User: What is the target, and where does the binder sit on it?
Target sequence: MIPSFLLAKLYVKGSLKNTDSGFEFSLKNIIDSTMLIGIGPITAGAMNYEGESVALITADRTVNGPELSRNNPVPVRMGVPLKVAVAGDQLAAGAQKITVTATTSDIGKIKFDISDSVA
Starting binder: DSEAFQAFARMLRRGMRKLQREIRRLRRKLRSAGGRNRERTERQLREAREILSEAKDLAKEFLRSFGDEISEEEIERLRREIEEAEEVLRQ

Expert: The target is a DUF2190 family protein from Chloroflexota, possibly a single domain of it. The site spans its Met1 to Pro3, helical Phe5, Leu6 and Lys9, the loop from Lys28 to Ser33, and Met78, Gly79, Asp106 and Ile107. The 91-residue minibinder faces it with its first two helices. All structures and binding outcomes here come from computation, not measurement. Each variant is compared with its parent, the best design so far.

User: Would G15A with L58Q be expected to raise or lower binding?

Expert: Lower it sharply, most likely. In the parent, binder Gly15 grazes target Ile31, Asp32 and Met78, while binder Leu58 nestles against target Leu6, Lys9, Ile30 and Ile31. The variant cannot be placed reliably. A polar amide may suit that greasy patch poorly, or the added methyl at 15 may crowd the interface.

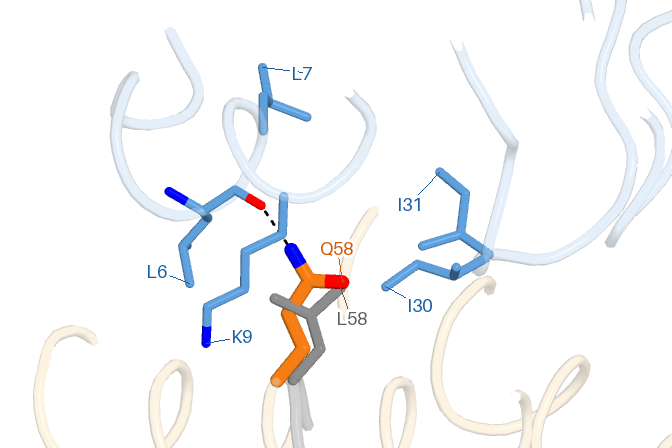
L58Q, with the old side chain gray, the new one orange, and target residues including Leu6, Lys9, Ile30 and Ile31 blue. Each close-up shows one of several predicted models, with close polar atoms joined by dashes; only those that persist from model to model count as bonds in the text.

User: After A7K, K29A, A55S and F62V, is the binder predicted to attach better?

Expert: Yes, it is predicted to attach better. Binder Lys7 lies against target Asp106 and Ile107, which alanine hardly reached, bringing positive charge near an acid. Binder Ser55 adds a hydrogen bond to the target's Ile30 backbone, and binder Val62 and Phe5 settle against target Leu6. Binder position 29 stays out of contact. No mutation can be credited alone, and all four enter the new parent.

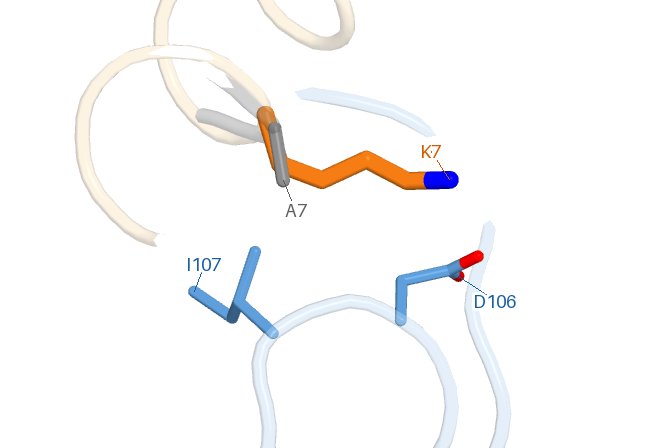
A7K beside target Asp106 and Ile107.

User: Say what A4D and E47N do to the interaction.

Expert: Nothing notable is predicted, so the parent stays. Binder Ala4 only brushed target Ile2 and Ile107; aspartate hydrogen-bonds to the target's Met1 backbone, while binder Phe5 loses target Leu6. Binder position 47 has no lasting contact either way. An extra hydrogen bond need not pay, perhaps because water serves as well.

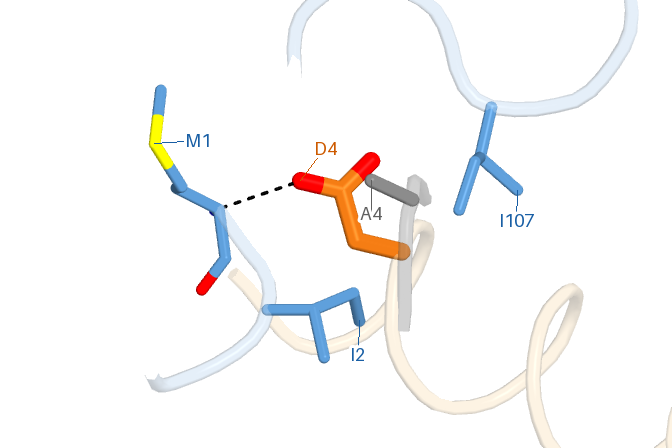
A4D with target Met1, Ile2 and Ile107.

User: Is the L12F, L58V variant better, worse or the same as the parent?

Expert: Far worse, by prediction. Binder Phe12 touches target Ile31 as leucine did, but binder Val58 keeps only target Lys9 and Ile30, giving up Leu6 and Ile31. Binder Phe5 also leaves Leu6. Valine seems too short to span the patch, though the ring at 12 may share the blame.

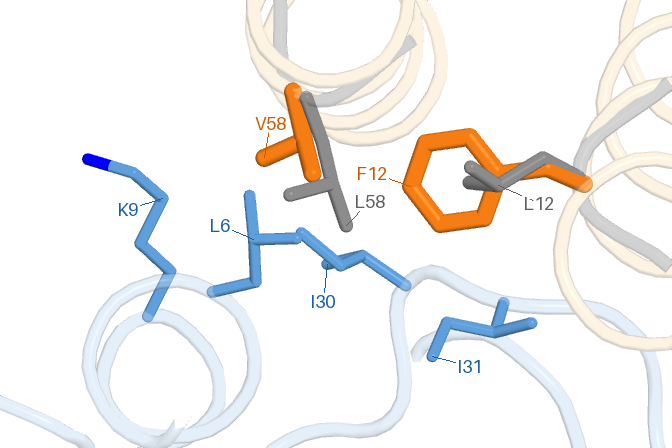
L58V and L12F with target Leu6, Lys9, Ile30 and Ile31.

User: If we swap in D1S and I51V, does the binder hold on any differently?

Expert: Yes, it is expected to hold on better, and this becomes the parent. Binder Ser1 skims target Met1, where aspartate had no stable contact. Binder Val51 keeps isoleucine's contacts with target Ile30 and Gly79, and binder Glu50 gains a salt bridge to target Lys28. The smaller valine may let the second helix seat more comfortably.

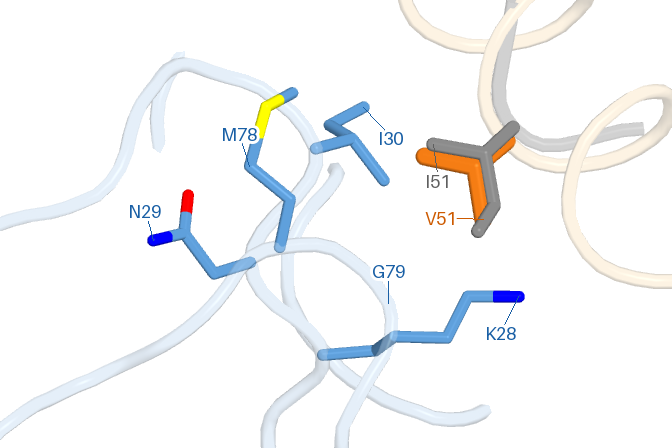
I51V among target Lys28, Ile30, Met78 and Gly79.

User: Which way do F8L, R24I, N37D and E54Q shift predicted affinity?

Expert: Neither way; predicted affinity is about unchanged, and the parent stays. Binder Leu8 covers target Ile2 and Ile31 as phenylalanine did. Binder Gln54 still rests on target Ile30 but, being uncharged, loses the salt bridge to target Lys28. Binder positions 24 and 37 make no contact, and nearby nonpolar contacts reshuffle. That bridge looks dispensable here, perhaps because binder Glu50 also pairs with Lys28.

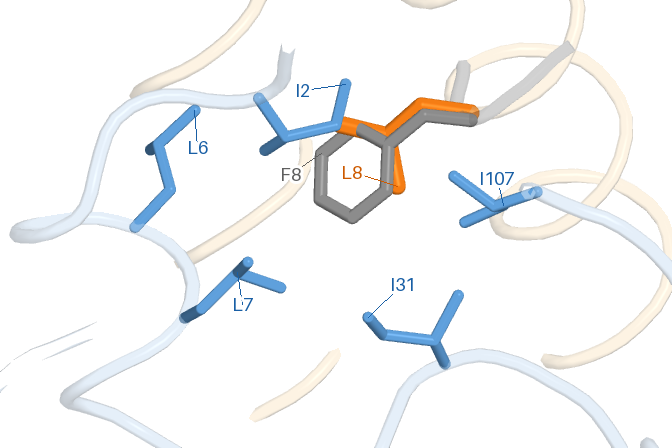
F8L near target Ile2, Leu6, Ile31 and Ile107.

User: Are F5W, L12F, E61A and V62Y predicted to raise or lower binding?

Expert: They are predicted to lower it. Binder Phe5 touched target Ile2, Pro3 and Leu6, whereas tryptophan retains only Pro3. Binder Ala61 loses glutamate's contacts with target Phe5 and Leu6, and the bridge from binder Glu50 goes. Binder Phe12 and Tyr62 keep target Ile31 and Leu6 respectively. The added bulk appears to buy little.

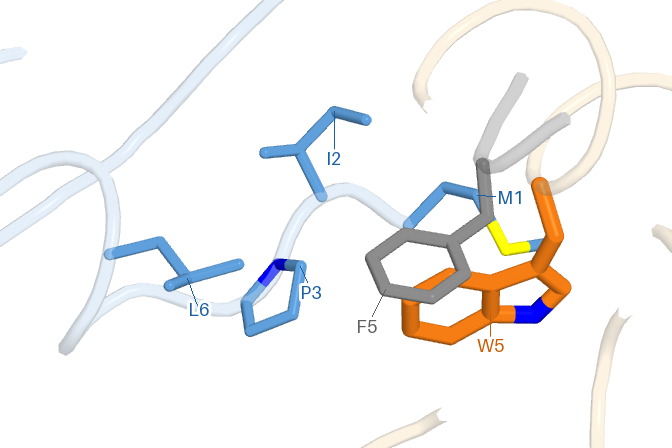
F5W with target Met1, Ile2, Pro3 and Leu6.

User: With A4L, S55L, L58E and F66M, is the binder expected to attach better?

Expert: No, it is predicted to attach far less well, with no dependable bound arrangement. Binder Leu55 cannot make serine's hydrogen bond to target Ile30, and binder Glu58 brings charge to a largely nonpolar patch. Either could be costly. The variant also replaces the binder's Phe66 ring, which covered target Pro3, Phe5 and Leu6, and its peripheral Ala4.

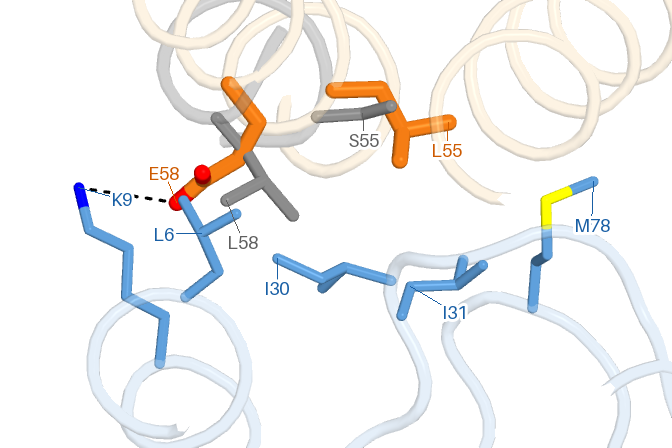
L58E and S55L with target Leu6, Lys9, Ile30, Ile31 and Met78.

User: What do E50I and L58M do to the interaction?

Expert: The modelled interaction holds about steady, so neither is kept. Binder Met58 preserves leucine's contacts with target Leu6, Lys9 and Ile30 and reaches Ile31. Binder Ile50 forfeits the salt bridge to target Lys28, and binder Val51 loses target Gly79. Methionine, nonpolar and flexible, seems a fair substitute for leucine.

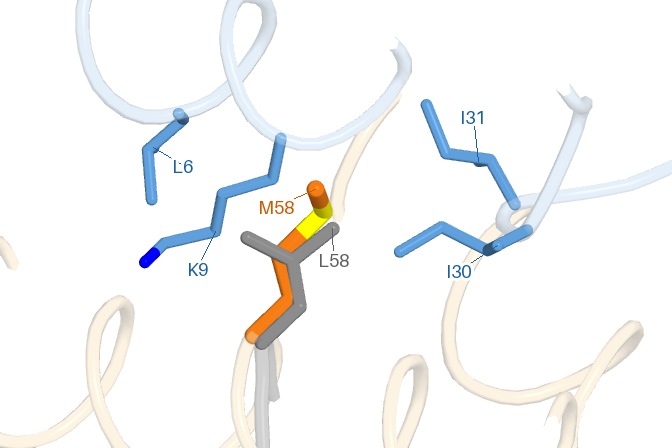
L58M against target Leu6, Lys9, Ile30 and Ile31.

User: Is the F5Q, E54Y variant better, worse or the same?

Expert: Worse, by prediction. Binder Gln5 trades the ring's contacts with target Ile2, Pro3 and Leu6 for a hydrogen bond to the Met1 backbone. Binder Tyr54 stays on target Ile30, but neither it nor binder Glu50 bridges to target Lys28. Binder Phe66 loses target Phe5 as binder Ser65 gains it. Lost nonpolar cover and lost charge pairing could both matter.

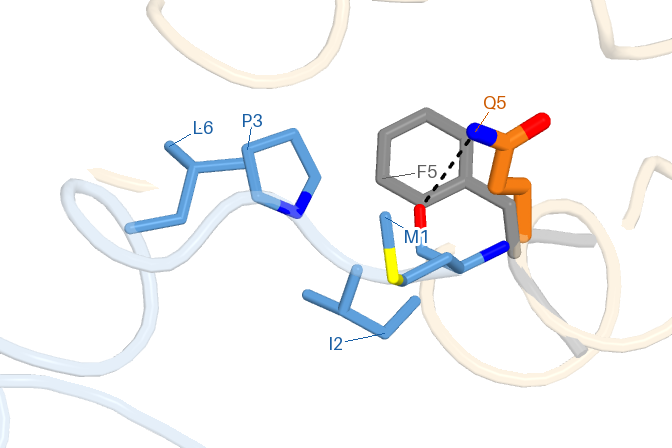
F5Q with target Met1, Ile2, Pro3 and Leu6.

User: If we swap in S55A and L58N, does the hold change?

Expert: Yes, the binder is expected to lose much of its hold. Binder Ala55 lacks the hydroxyl that bonded to the target's Ile30 backbone. Binder Asn58 keeps target Lys9 and Ile30 but misses Leu6, and binder Phe5 slips off target Ile2. The starting design also has Ala55, so I suspect the short, polar asparagine more.

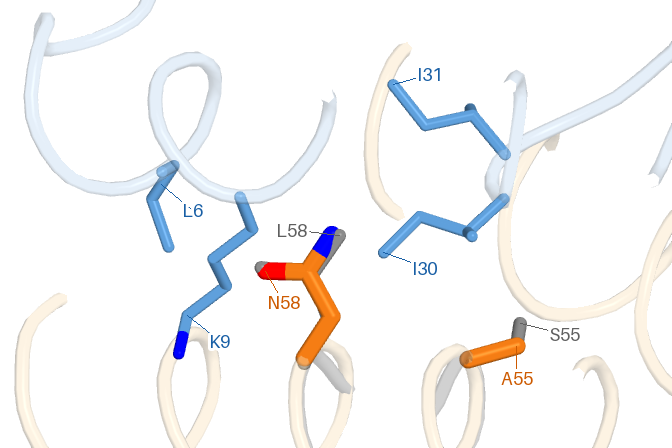
L58N and S55A with target Leu6, Lys9, Ile30 and Ile31.

User: Predict how F5T, L12H, R14V and L58F shift affinity.

Expert: Downward; predicted affinity drops steeply. Binder Thr5 loses the ring's target contacts, binder Val14 gives up arginine's salt bridge to target Asp32, and binder Glu50 loses target Lys28. Binder His12 sets a more polar group against target Ile31. Binder Phe58 still covers target Leu6, Lys9 and Ile30, plus Ile31, so its contacts do not explain the drop.

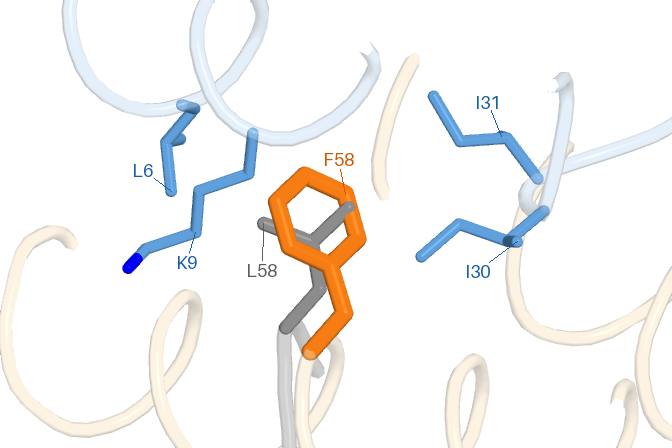
L58F against target Leu6, Lys9, Ile30 and Ile31.

User: Would R14Y with V62W be expected to raise or lower binding?

Expert: It is expected to lower it. Binder Tyr14 only grazes target Asp32, where arginine formed a salt bridge. Binder Trp62 keeps target Leu6 and adds Pro3, but binder Phe5 loses target Ile2 and Leu6. The large ring may displace its neighbor, compounding the lost charge pair.

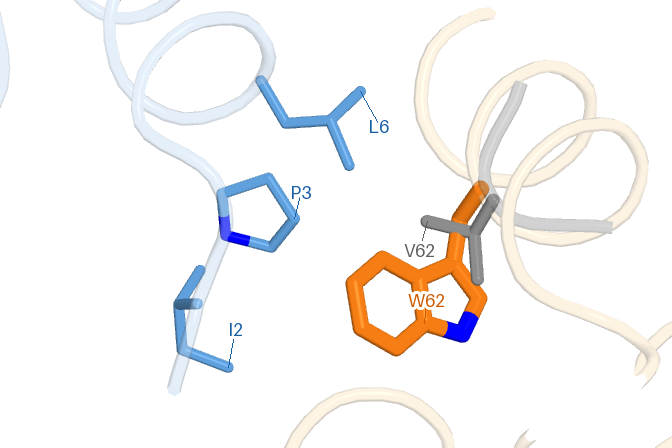
V62W near target Ile2, Pro3 and Leu6.

User: After F8Y, E54R, V62L and F66K, is the binder predicted to attach better?

Expert: No, far less well in the prediction. Binder Tyr8 and Arg54 gain hydrogen bonds to the backbone of target Leu6 and Lys9 respectively, but both salt bridges to target Lys28 vanish. Binder Leu62 scarcely meets target Leu6, and binder Lys66 abandons target Phe5 and Leu6, just brushing Pro3. The new bonds apparently cannot offset these losses.

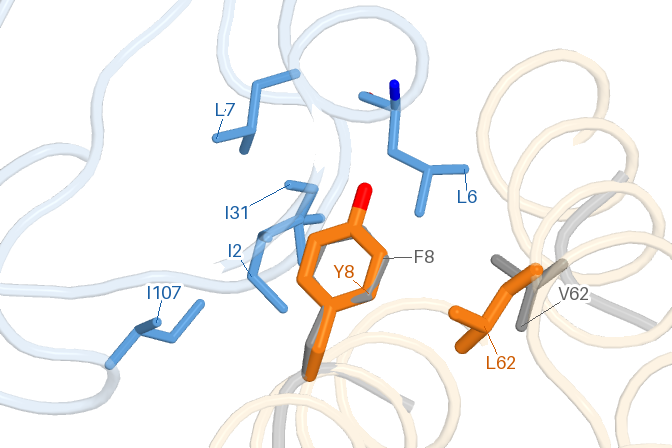
F8Y and V62L with target Ile2, Leu6, Leu7, Ile31 and Ile107.

User: Say what F5N and L58K do to the interaction.

Expert: They are predicted to loosen it greatly, leaving no trustworthy model of the complex. Both replace nonpolar binder side chains that covered target Leu6, with Phe5 also on target Ile2 and Pro3, and Leu58 on target Lys9 and Ile30. The new lysine might also repel target Lys9.

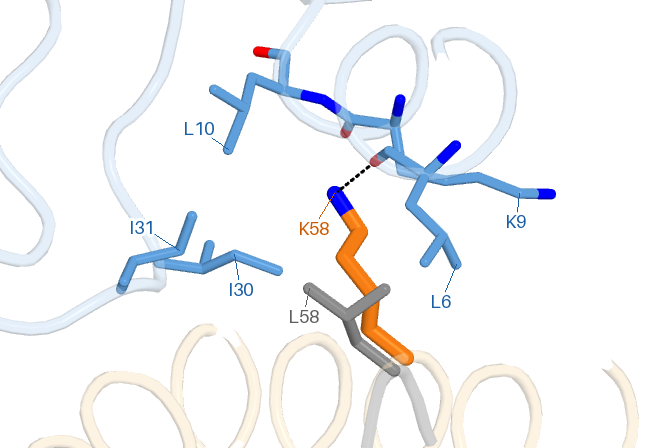
L58K with target Leu6, Lys9, Leu10, Ile30 and Ile31.

User: Is the F5Y, S55Y variant better, worse or the same?

Expert: Far worse, by prediction, and again its placement is uncertain. Binder Tyr5 adds a hydroxyl to a ring that sat among nonpolar target residues. Binder Tyr55 puts a large ring where serine was close enough to bond to the target's Ile30 backbone. Crowding there is plausible, but the two effects cannot be separated.

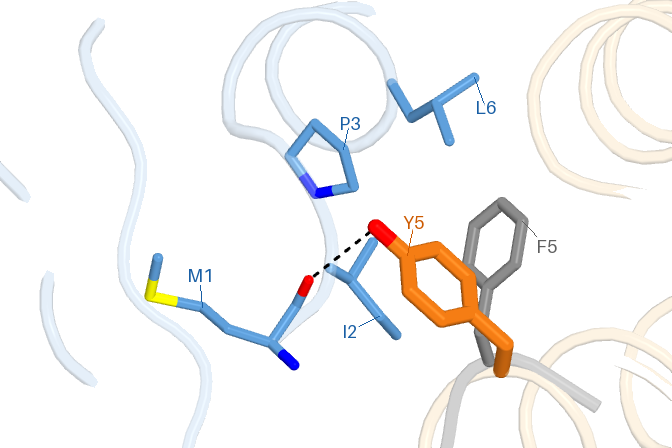
F5Y with target Met1, Ile2, Pro3 and Leu6.

User: If we swap in F8L and F66L, does the binder hold on differently?

Expert: Yes, it is expected to hold on better, making this the new parent. Binder Leu8 keeps target Ile2 and Ile31, and binder Leu66 keeps target Pro3 and Leu6 while releasing target Phe5. Binder Met11, Leu58 and Glu61 gain target Ile107, Ile31 and Lys9 respectively, though binder Phe5 loses Leu6 and binder Lys7 loses Ile107. Trimming the rings may let the helices settle. F8L also appears in an earlier neutral variant, so the gain may depend on F66L or on the pair.

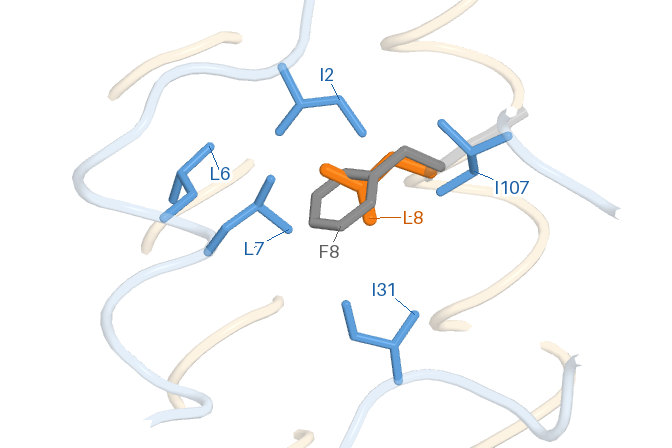
F8L beside target Ile2, Leu6, Ile31 and Ile107.

User: Which way do S65H and E76R shift predicted affinity?

Expert: Neither way, most likely, and the parent stays. Binder His65 leans on target Phe5 as serine did, while binder Glu61 loses that contact. Binder position 76, on the third helix, stays clear of the target.

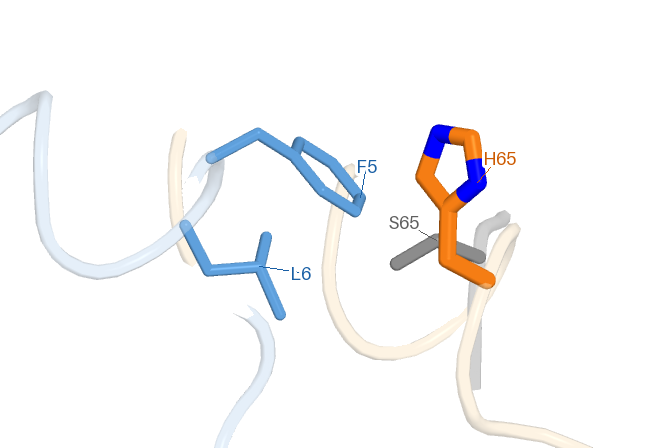
S65H beside target Phe5 and Leu6.

User: Which design is best overall?

Expert: The F8L, F66L variant, which also carries D1S, A7K, K29A, I51V, A55S and F62V. It is predicted to bind far better than the start, with a confidently modelled interface.
Final sequence: SSEAFQKLARMLRRGMRKLQREIRRLRRALRSAGGRNRERTERQLREAREVLSESKDLAKEVLRSLGDEISEEEIERLRREIEEAEEVLRQ

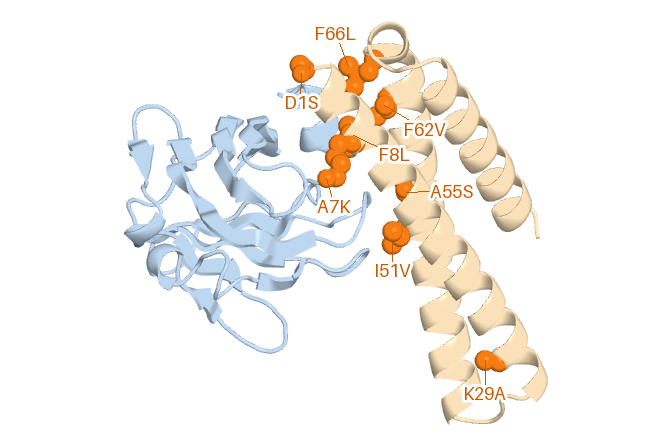
The final complex, with the target pale blue, the binder pale orange, and side chains that differ from the start as orange spheres.

User: What does this target want from a binder?

Expert: The predictions favor moderately sized nonpolar side chains over the target's Ile2, Pro3, Leu6, Ile30 and Ile31. Binder position 58 looks central, with leucine or methionine preferred. Around it, they favor binder Phe5, Met11, leucine at 8, 12 and 66, and valine at 51 and 62, with Leu19 against target Met78.

Among polar contacts, they favor a small binder Ser55 bonding to the target's Ile30 backbone, binder Lys7 beside target Asp106, and binder Arg14 and Lys18 paired with target Asp32. Binder Glu50 and Glu54 pair with target Lys28, and keeping at least one bridge seems advisable.

They disfavor polar, charged or short residues at binder position 58, replacing binder Phe5, bulk at 55, large rings at 62, and lysine at 66. Since every variant combines mutations, these preferences are inferred from patterns across them.